The target is an Ada metal-binding domain-containing protein from Bacillota, possibly just one domain of it. Its binding site is made mostly of loops, where arginines lie beside hydrophobic side chains.

Target sequence: MTDRDRGLYAAFKAKDARFDGRFFVGIKSTGIYCRPVCRARQPKAENCTFFTTAAEAEQAGYRPCLLCRPDTAPACSAGRSLRLVYQ

Starting minibinder, 93 residues: SRTRRQLRDVAEALQKRNKAIAKGDDKAIDKYEKIFLKRVDKVIDRNGIDHYEFHNLLLAQVEKEAGPGYAKLSPDQLFRIAMNVHDAIMARQ

The predicted pose of the binder on its target:
Amino acid sequence: MTDRDRGLYAAFKAKDARFDGRFFVGIKSTGIYCRPVCRARQPKAENCTFFTTAAEAEQAGYRPCLLCRPDTAPACSAGRSLRLVYQ
Amino acid sequence: SRTRRQLRDVAEALQKRNKAIAKGDDKAIDKYEKIFLKRVDKVIDRNGIDHYEFHNLLLAQVEKEAGPGYAKLSPDQLFRIAMNVHDAIMARQ
């Protein structure tokens, strides 16, 4: 893992809201990408890859997490609402 | 079985989360999402399956069966989906 990836993983582990929308985490075993603030159980560092944008993650073949919905605007992290997904 | 009971508990929490979403009740959504994830953790810990794999496949199948943007599935339907997803993951191991 690069020093950059190590730093991004630390932000992901901390659920640091300052980084929400700044990077996305690809989960290699599932092909799912997440916001850094996703509530799902923390994957191990070797199972993670990192993208700058959701579009980059999708071009790499990852699909959006249905829990944290990284394909929505970053502002959703402050007042998360799944109503937009289900309405 | 214990796994079946755990999956029924998962389905119960998911149904309550889905109803809260339909009502736009943000506090209830937050409450039942936390309960759902805690119950998913119990299934994962007992059976050694990937948390992201289980919850994402479950939510994807629920969305497929209920239609976009609204979950109308009964607790028994959600339990059946949870059982099917769990069994499918276990068959791959």

All structures and outcomes here come from computation, and no affinity has been measured.

At the start, the binder's second helix forms salt bridges from D30 and E33 to target R39, and from D41 and D45 to target R41. Its third helix sets Y52 among target I27, C34, A40 and P43, while its first helix meets target L82 and Y86. Each variant is built from the parent sequence, the best design so far, and every edit is to the binder.

## Variant 1

Swapping in R17D, L59M, E63V and P68A is predicted to leave a weaker binder. Of the original residues, only L59 makes a substantial contact, with target L66. The variant has no reliable bound structure, so the cause remains open.

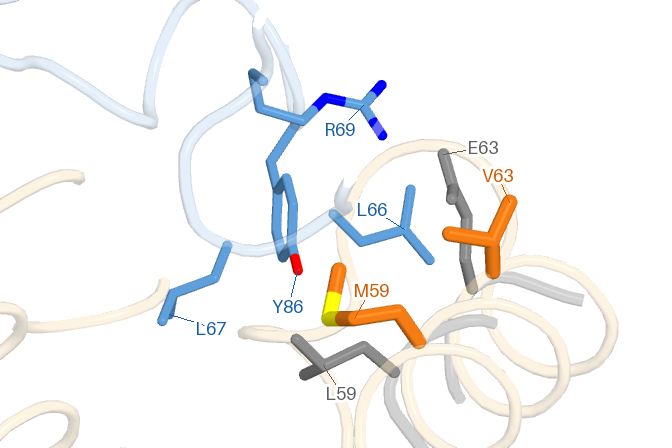
L59M and E63V overlaid on the parent pose, with old side chains gray, new ones orange, and target L66, L67, R69 and Y86 blue. Each close-up shows one of several predicted models, with close polar atoms joined by dashes; the text goes by what most predictions agree on, which may be fewer bonds.

## Variant 2

With E33K and D41E, predicted binding underperforms the parent sequence. Binder E33 pairs with target R39 and R80, so a lysine there plausibly turns attraction into repulsion. D41E keeps its charge but lengthens the side chain, and with no dependable model the two effects cannot be separated.

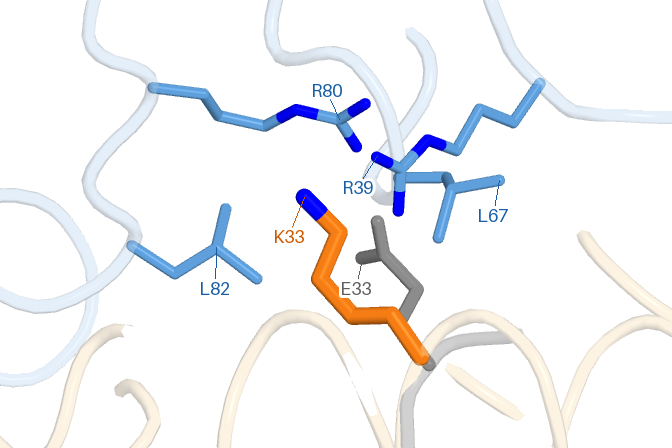
E33K overlaid on the parent pose, near target R39, L67, R80 and L82.

## Variant 3

Carrying R17K and L37F, the binder is expected to attach less firmly. Binder R17 only grazes the target, whereas L37, on the second helix, rests against target R39 and L67. A rigid ring may fit that space poorly, though the variant's placement is uncertain.

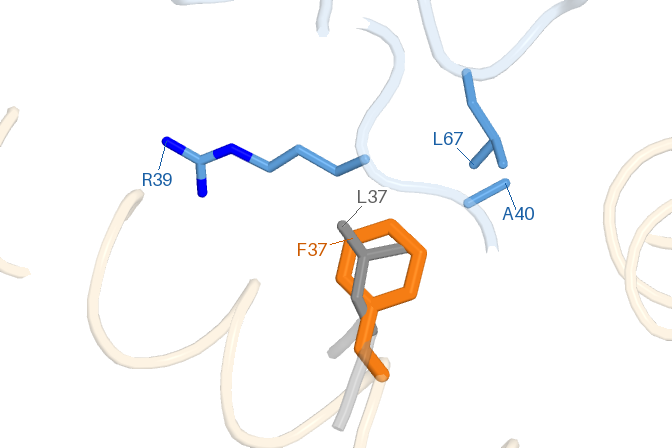
L37F beside target R39, A40 and L67.

## Variant 4

Assessed with Y52A and H55R, the binder underperforms the parent sequence in prediction. No convincing complex emerges. Alanine removes both Y52's broad packing and its hydrogen bond to the backbone of target R41, while arginine brings a charge beside hydrophobic target L67. Either could be costly.

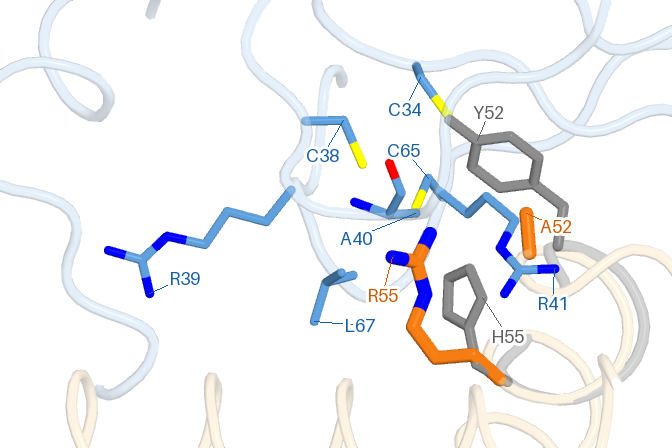
Y52A and H55R overlaid on the parent pose, near target C34, A40, R41 and L67.

## Variant 5

The predicted effect of L37N and Y52F is weaker binding. Asparagine puts a polar group where leucine meets target L67, and phenylalanine lacks the hydroxyl that presumably bonds to the backbone of target R41. Both losses may matter, but the new contacts cannot be modelled reliably.

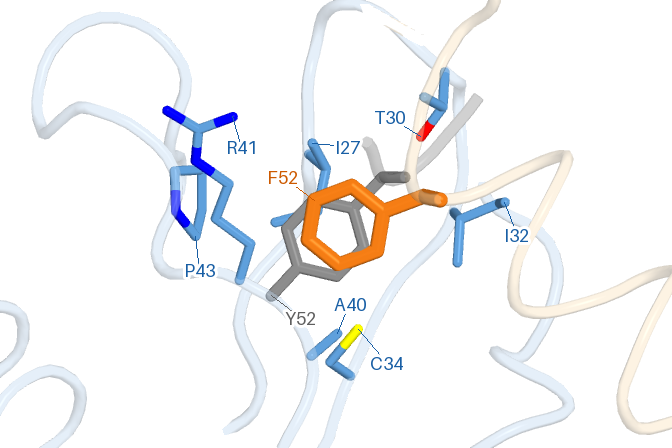
Y52F among target I27, C34, A40, R41 and P43.

## Variant 6

R17E and L37F amount to a predicted setback, again without a trustworthy bound structure. L37F has now fared worse alongside either charge at binder position 17. That casts suspicion on the ring's fit against target R39 and L67, although both variants also remove binder R17.

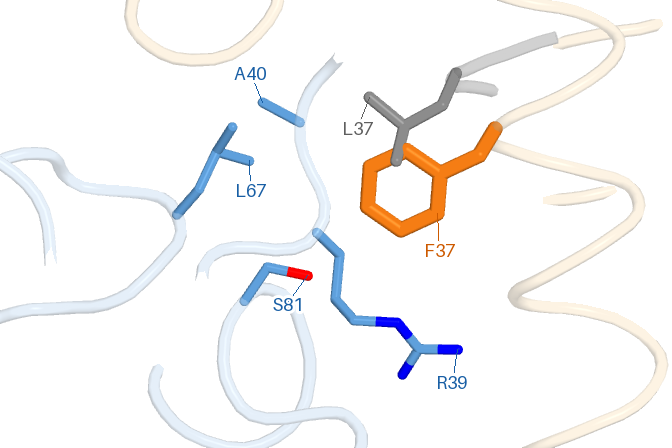
L37F near target R39, A40, L67 and S81.

## Variant 7

Swapping in I21H and G69A is expected to make a weaker binder. First-helix I21 lies against target L82 and Y86, while binder G69 sits in a loop with no lasting contact. The more polar histidine may suit that patch less well, but its position is unresolved.

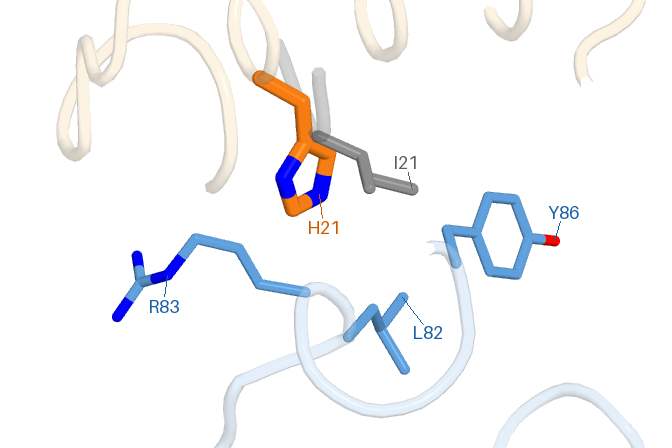
I21H overlaid on the parent pose, near target L82, R83 and Y86.

## Variant 8

Modelled binding of the N18F, G24Q, D30E and D41W variant falls short of the parent sequence. Tryptophan cannot replace D41's salt bridge to target R41, and glutamine may reshape the loop where binder G24 hydrogen-bonds to target R83. With several edits and no settled complex, none can be singled out.

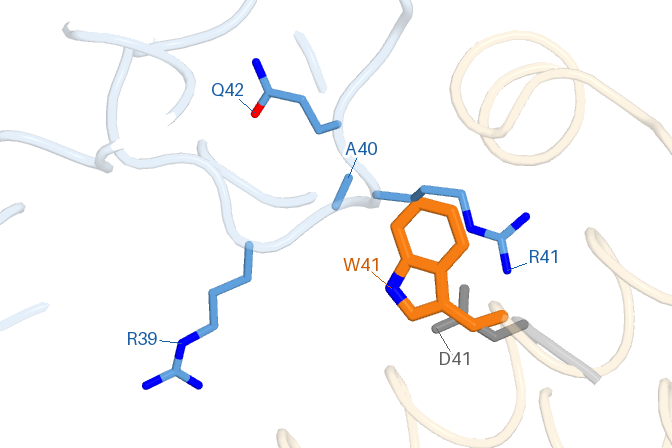
D41W overlaid on the parent pose, near target R39, A40, R41 and Q42.

## Variant 9

Carrying E33Q and G69N, the binder is predicted to hold the target less firmly. Glutamine keeps roughly glutamate's shape but loses the charge that pairs with target R39 and R80. That is a plausible cause, though the binding arrangement is uncertain and the loop edit may contribute.

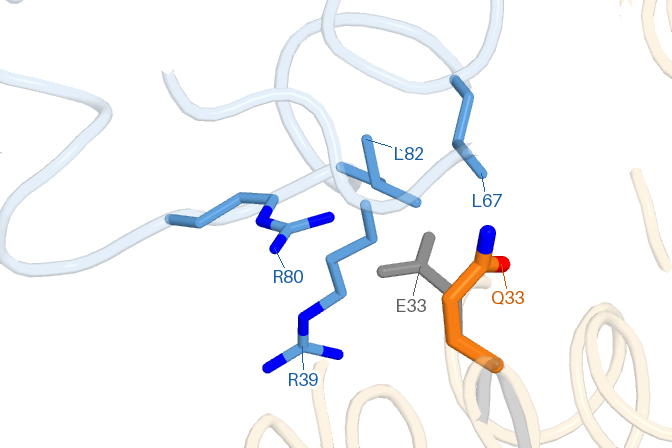
E33Q overlaid on the parent pose, near target R39, L67, R80 and L82.

## Variant 10

With I21F and E33N, the binder is computed to underperform the parent sequence, which remains the starting design. Binder position 33 again loses its negative charge, while position 21 gains bulk beside target L82 and Y86. No reliable structure shows how either is accommodated.

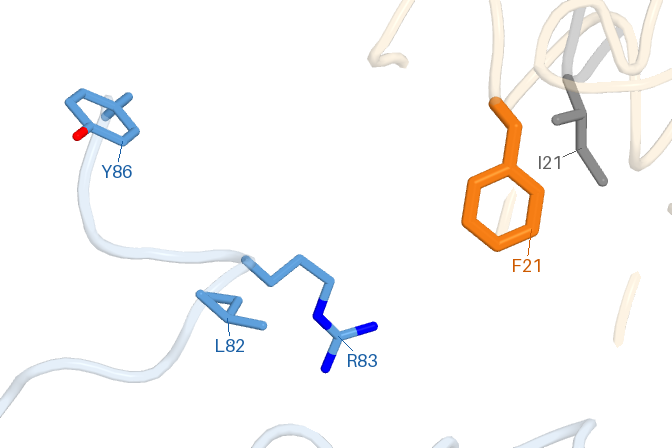
I21F beside target L82, R83 and Y86.

## Variant 11

The expected effect of D41N and H51D is much stronger binding. Binder position 41 gives up its salt bridge to target R41 but stays against that residue. On the third helix, H51's contact with target A40 and hydrogen bond to the R41 backbone give way to a salt bridge from D51 to R41.

In effect, a negative charge moves between helices, perhaps to a better position for meeting the arginine. Neither edit is tested alone, and both enter the parent sequence.

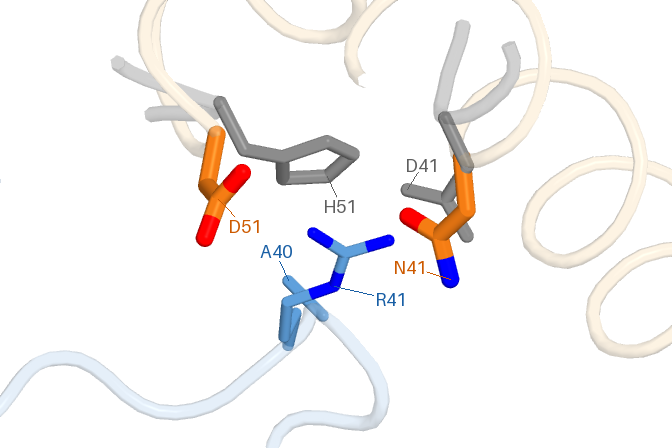
H51D and D41N beside target A40 and R41.

## Variant 12

For K34L and H55F, the prediction is a setback. Binder L34 gains contact with target R39, and F55 reaches target A40 and C65 as well as L67. Elsewhere, however, binder I21 and Y70 lose their contacts with target L82 and Y86. Added local packing may come at the expense of overall fit.

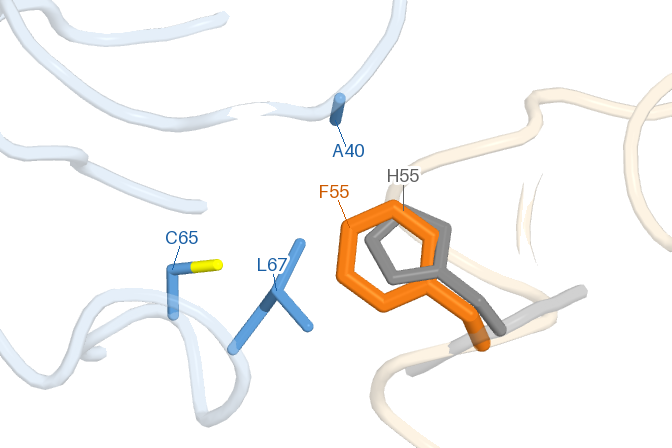
H55F beside target A40, C65 and L67.

## Variant 13

Swapping in L37W and L59E is predicted to leave a far weaker binder, with no credible placement on the target. Both original leucines touch target L67, and binder L59 also meets target L66. Tryptophan may crowd this surface, while glutamate would be costly to bury against it.

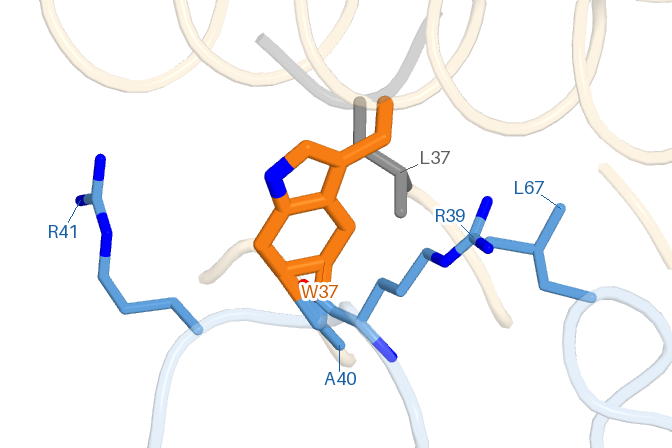
L37W near target R39, A40, R41 and L67.

## Variant 14

The D51T and H55M variant's predicted binding trails the parent sequence. Threonine loses the salt bridge to target R41, and binder D50 loses its hydrogen bond to target S29. Methionine adds contact with target A40, apparently without compensating. This is consistent with a useful charge at binder position 51.

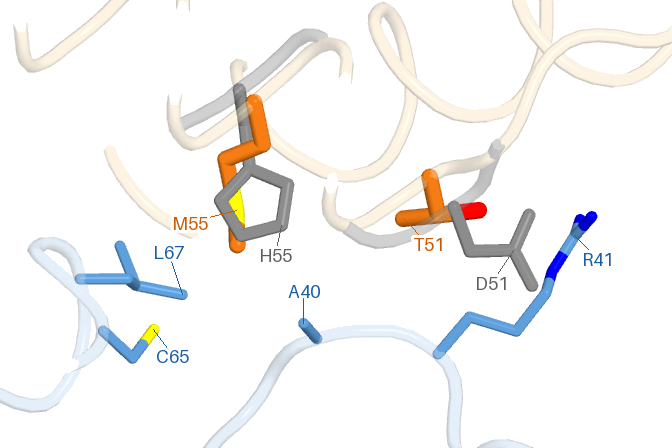
H55M and D51T near target A40, R41, C65 and L67.

## Variant 15

Carrying I21A and E63L, the binder is expected to attach less firmly. Binder position 21 shifts from target G79 and L82 to R83. Position 63 trades a salt bridge with target R69 and contact with Y86 for packing against target L66. Either exchange could account for the decline.

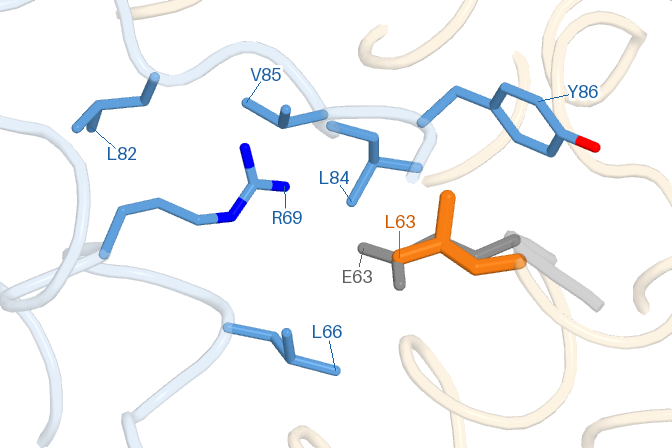
E63L near target L66, R69 and Y86.

## Variant 16

Assessed with D30W and E33D, the binder falls far below the parent sequence in predicted binding. Binder W30 touches target R39 and L82 but cannot form a salt bridge, while the shorter D33 keeps its bridge and loses target L67. Binder D51 also loses its bridge to target R41. New hydrogen bonds to target S81, R83 and Y86 seem a poor substitute.

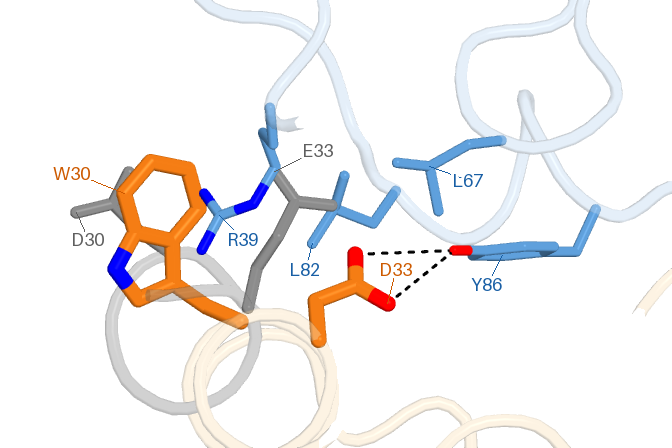
E33D and D30W near target R39, L67, L82 and Y86.

## Variant 17

The predicted effect of H55I and L57D is stronger binding. Like histidine, isoleucine lies against target L67, and its nonpolar side chain may match that leucine better. Binder position 57 goes from no stable contact to just brushing target R63. Binder N41 gains a hydrogen bond to target R41 while other contacts disappear, so the contacts do not clearly explain the gain. Both edits carry forward.

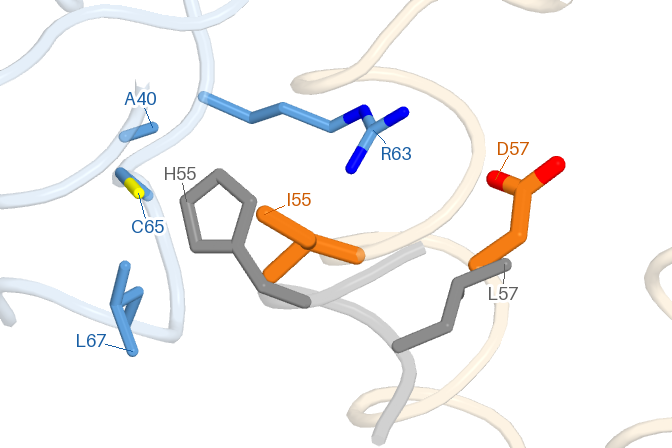
H55I and L57D near target A40, R63, C65 and L67.

## Variant 18

Together, K34D, F36W, I44T and E63M are a predicted improvement. K34D removes a positive charge close to target R39, probably easing repulsion. Binder W36 reaches target L67, which F36 does not steadily touch, and M63 settles against target L66, which E63 only skims. Binder position 44 stays marginal. All four edits join the parent sequence, their separate contributions unknown.

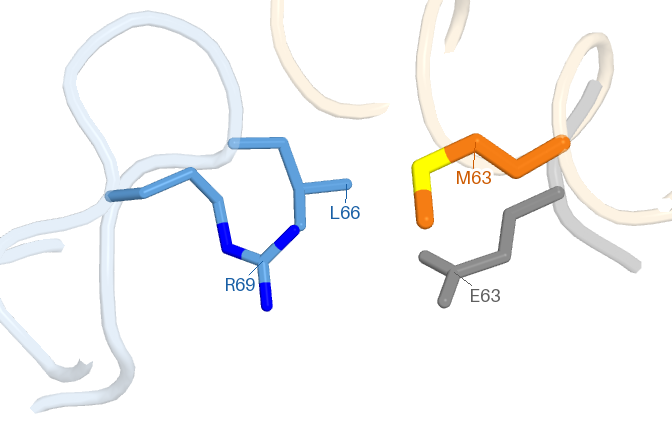
E63M beside target L66 and R69.

## Variant 19

Swapping in E33P, N41L, D45L and Y52F is predicted to leave a much weaker binder. These edits remove acidic partners for target R39 and R41, along with the tyrosine hydroxyl, and proline may disrupt the binder's second helix. No dependable complex is available to distinguish these causes, and the edits are dropped.

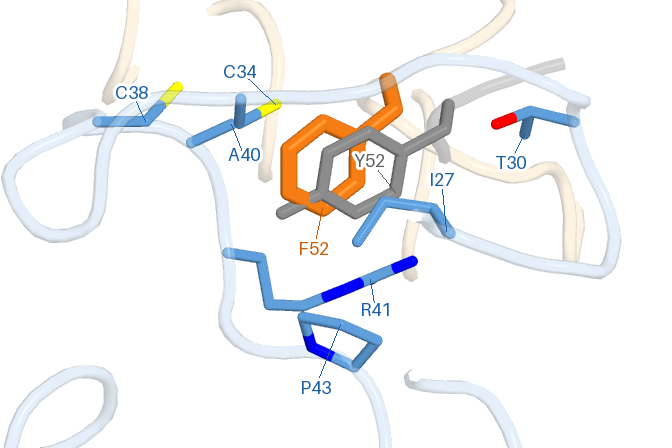
Y52F among target I27, C34, A40, R41 and P43.

## The resulting design

The best design is variant 18, predicted to bind far better than the start and modelled with a confident interface. It carries K34D, F36W, D41N, I44T, H51D, H55I, L57D and E63M.

Final sequence: SRTRRQLRDVAEALQKRNKAIAKGDDKAIDKYEDIWLKRVNKVTDRNGIDDYEFINDLLAQVMKEAGPGYAKLSPDQLFRIAMNVHDAIMARQ

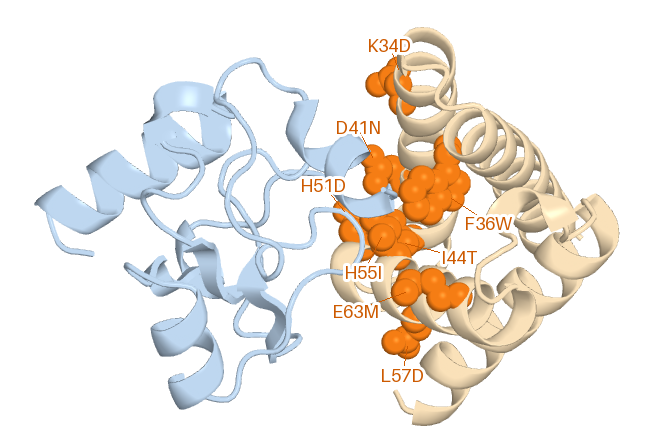
The final complex, with the target pale blue, the binder pale orange and side chains that differ from the start as orange spheres.

## What this target wants

The predictions favor acidic side chains around two target arginines. Binder D30 and E33 pair with target R39, while binder D45 and D51 pair with target R41, with the binder's neutral N41 alongside.

They also favor hydrophobic cover for target L66 and L67, supplied by binder W36, L37, I55, L59 and M63. Binder Y52 and N56 each combine packing with a hydrogen bond to the target backbone, at R41 and L66 respectively.

Because edits always come in groups, advice on single positions is an inference. The predictions argue against removing the negative charge at binder positions 30, 33 or 51, placing an aromatic or polar residue at 37, putting a charge at 59, or replacing the tyrosine at 52, even with phenylalanine.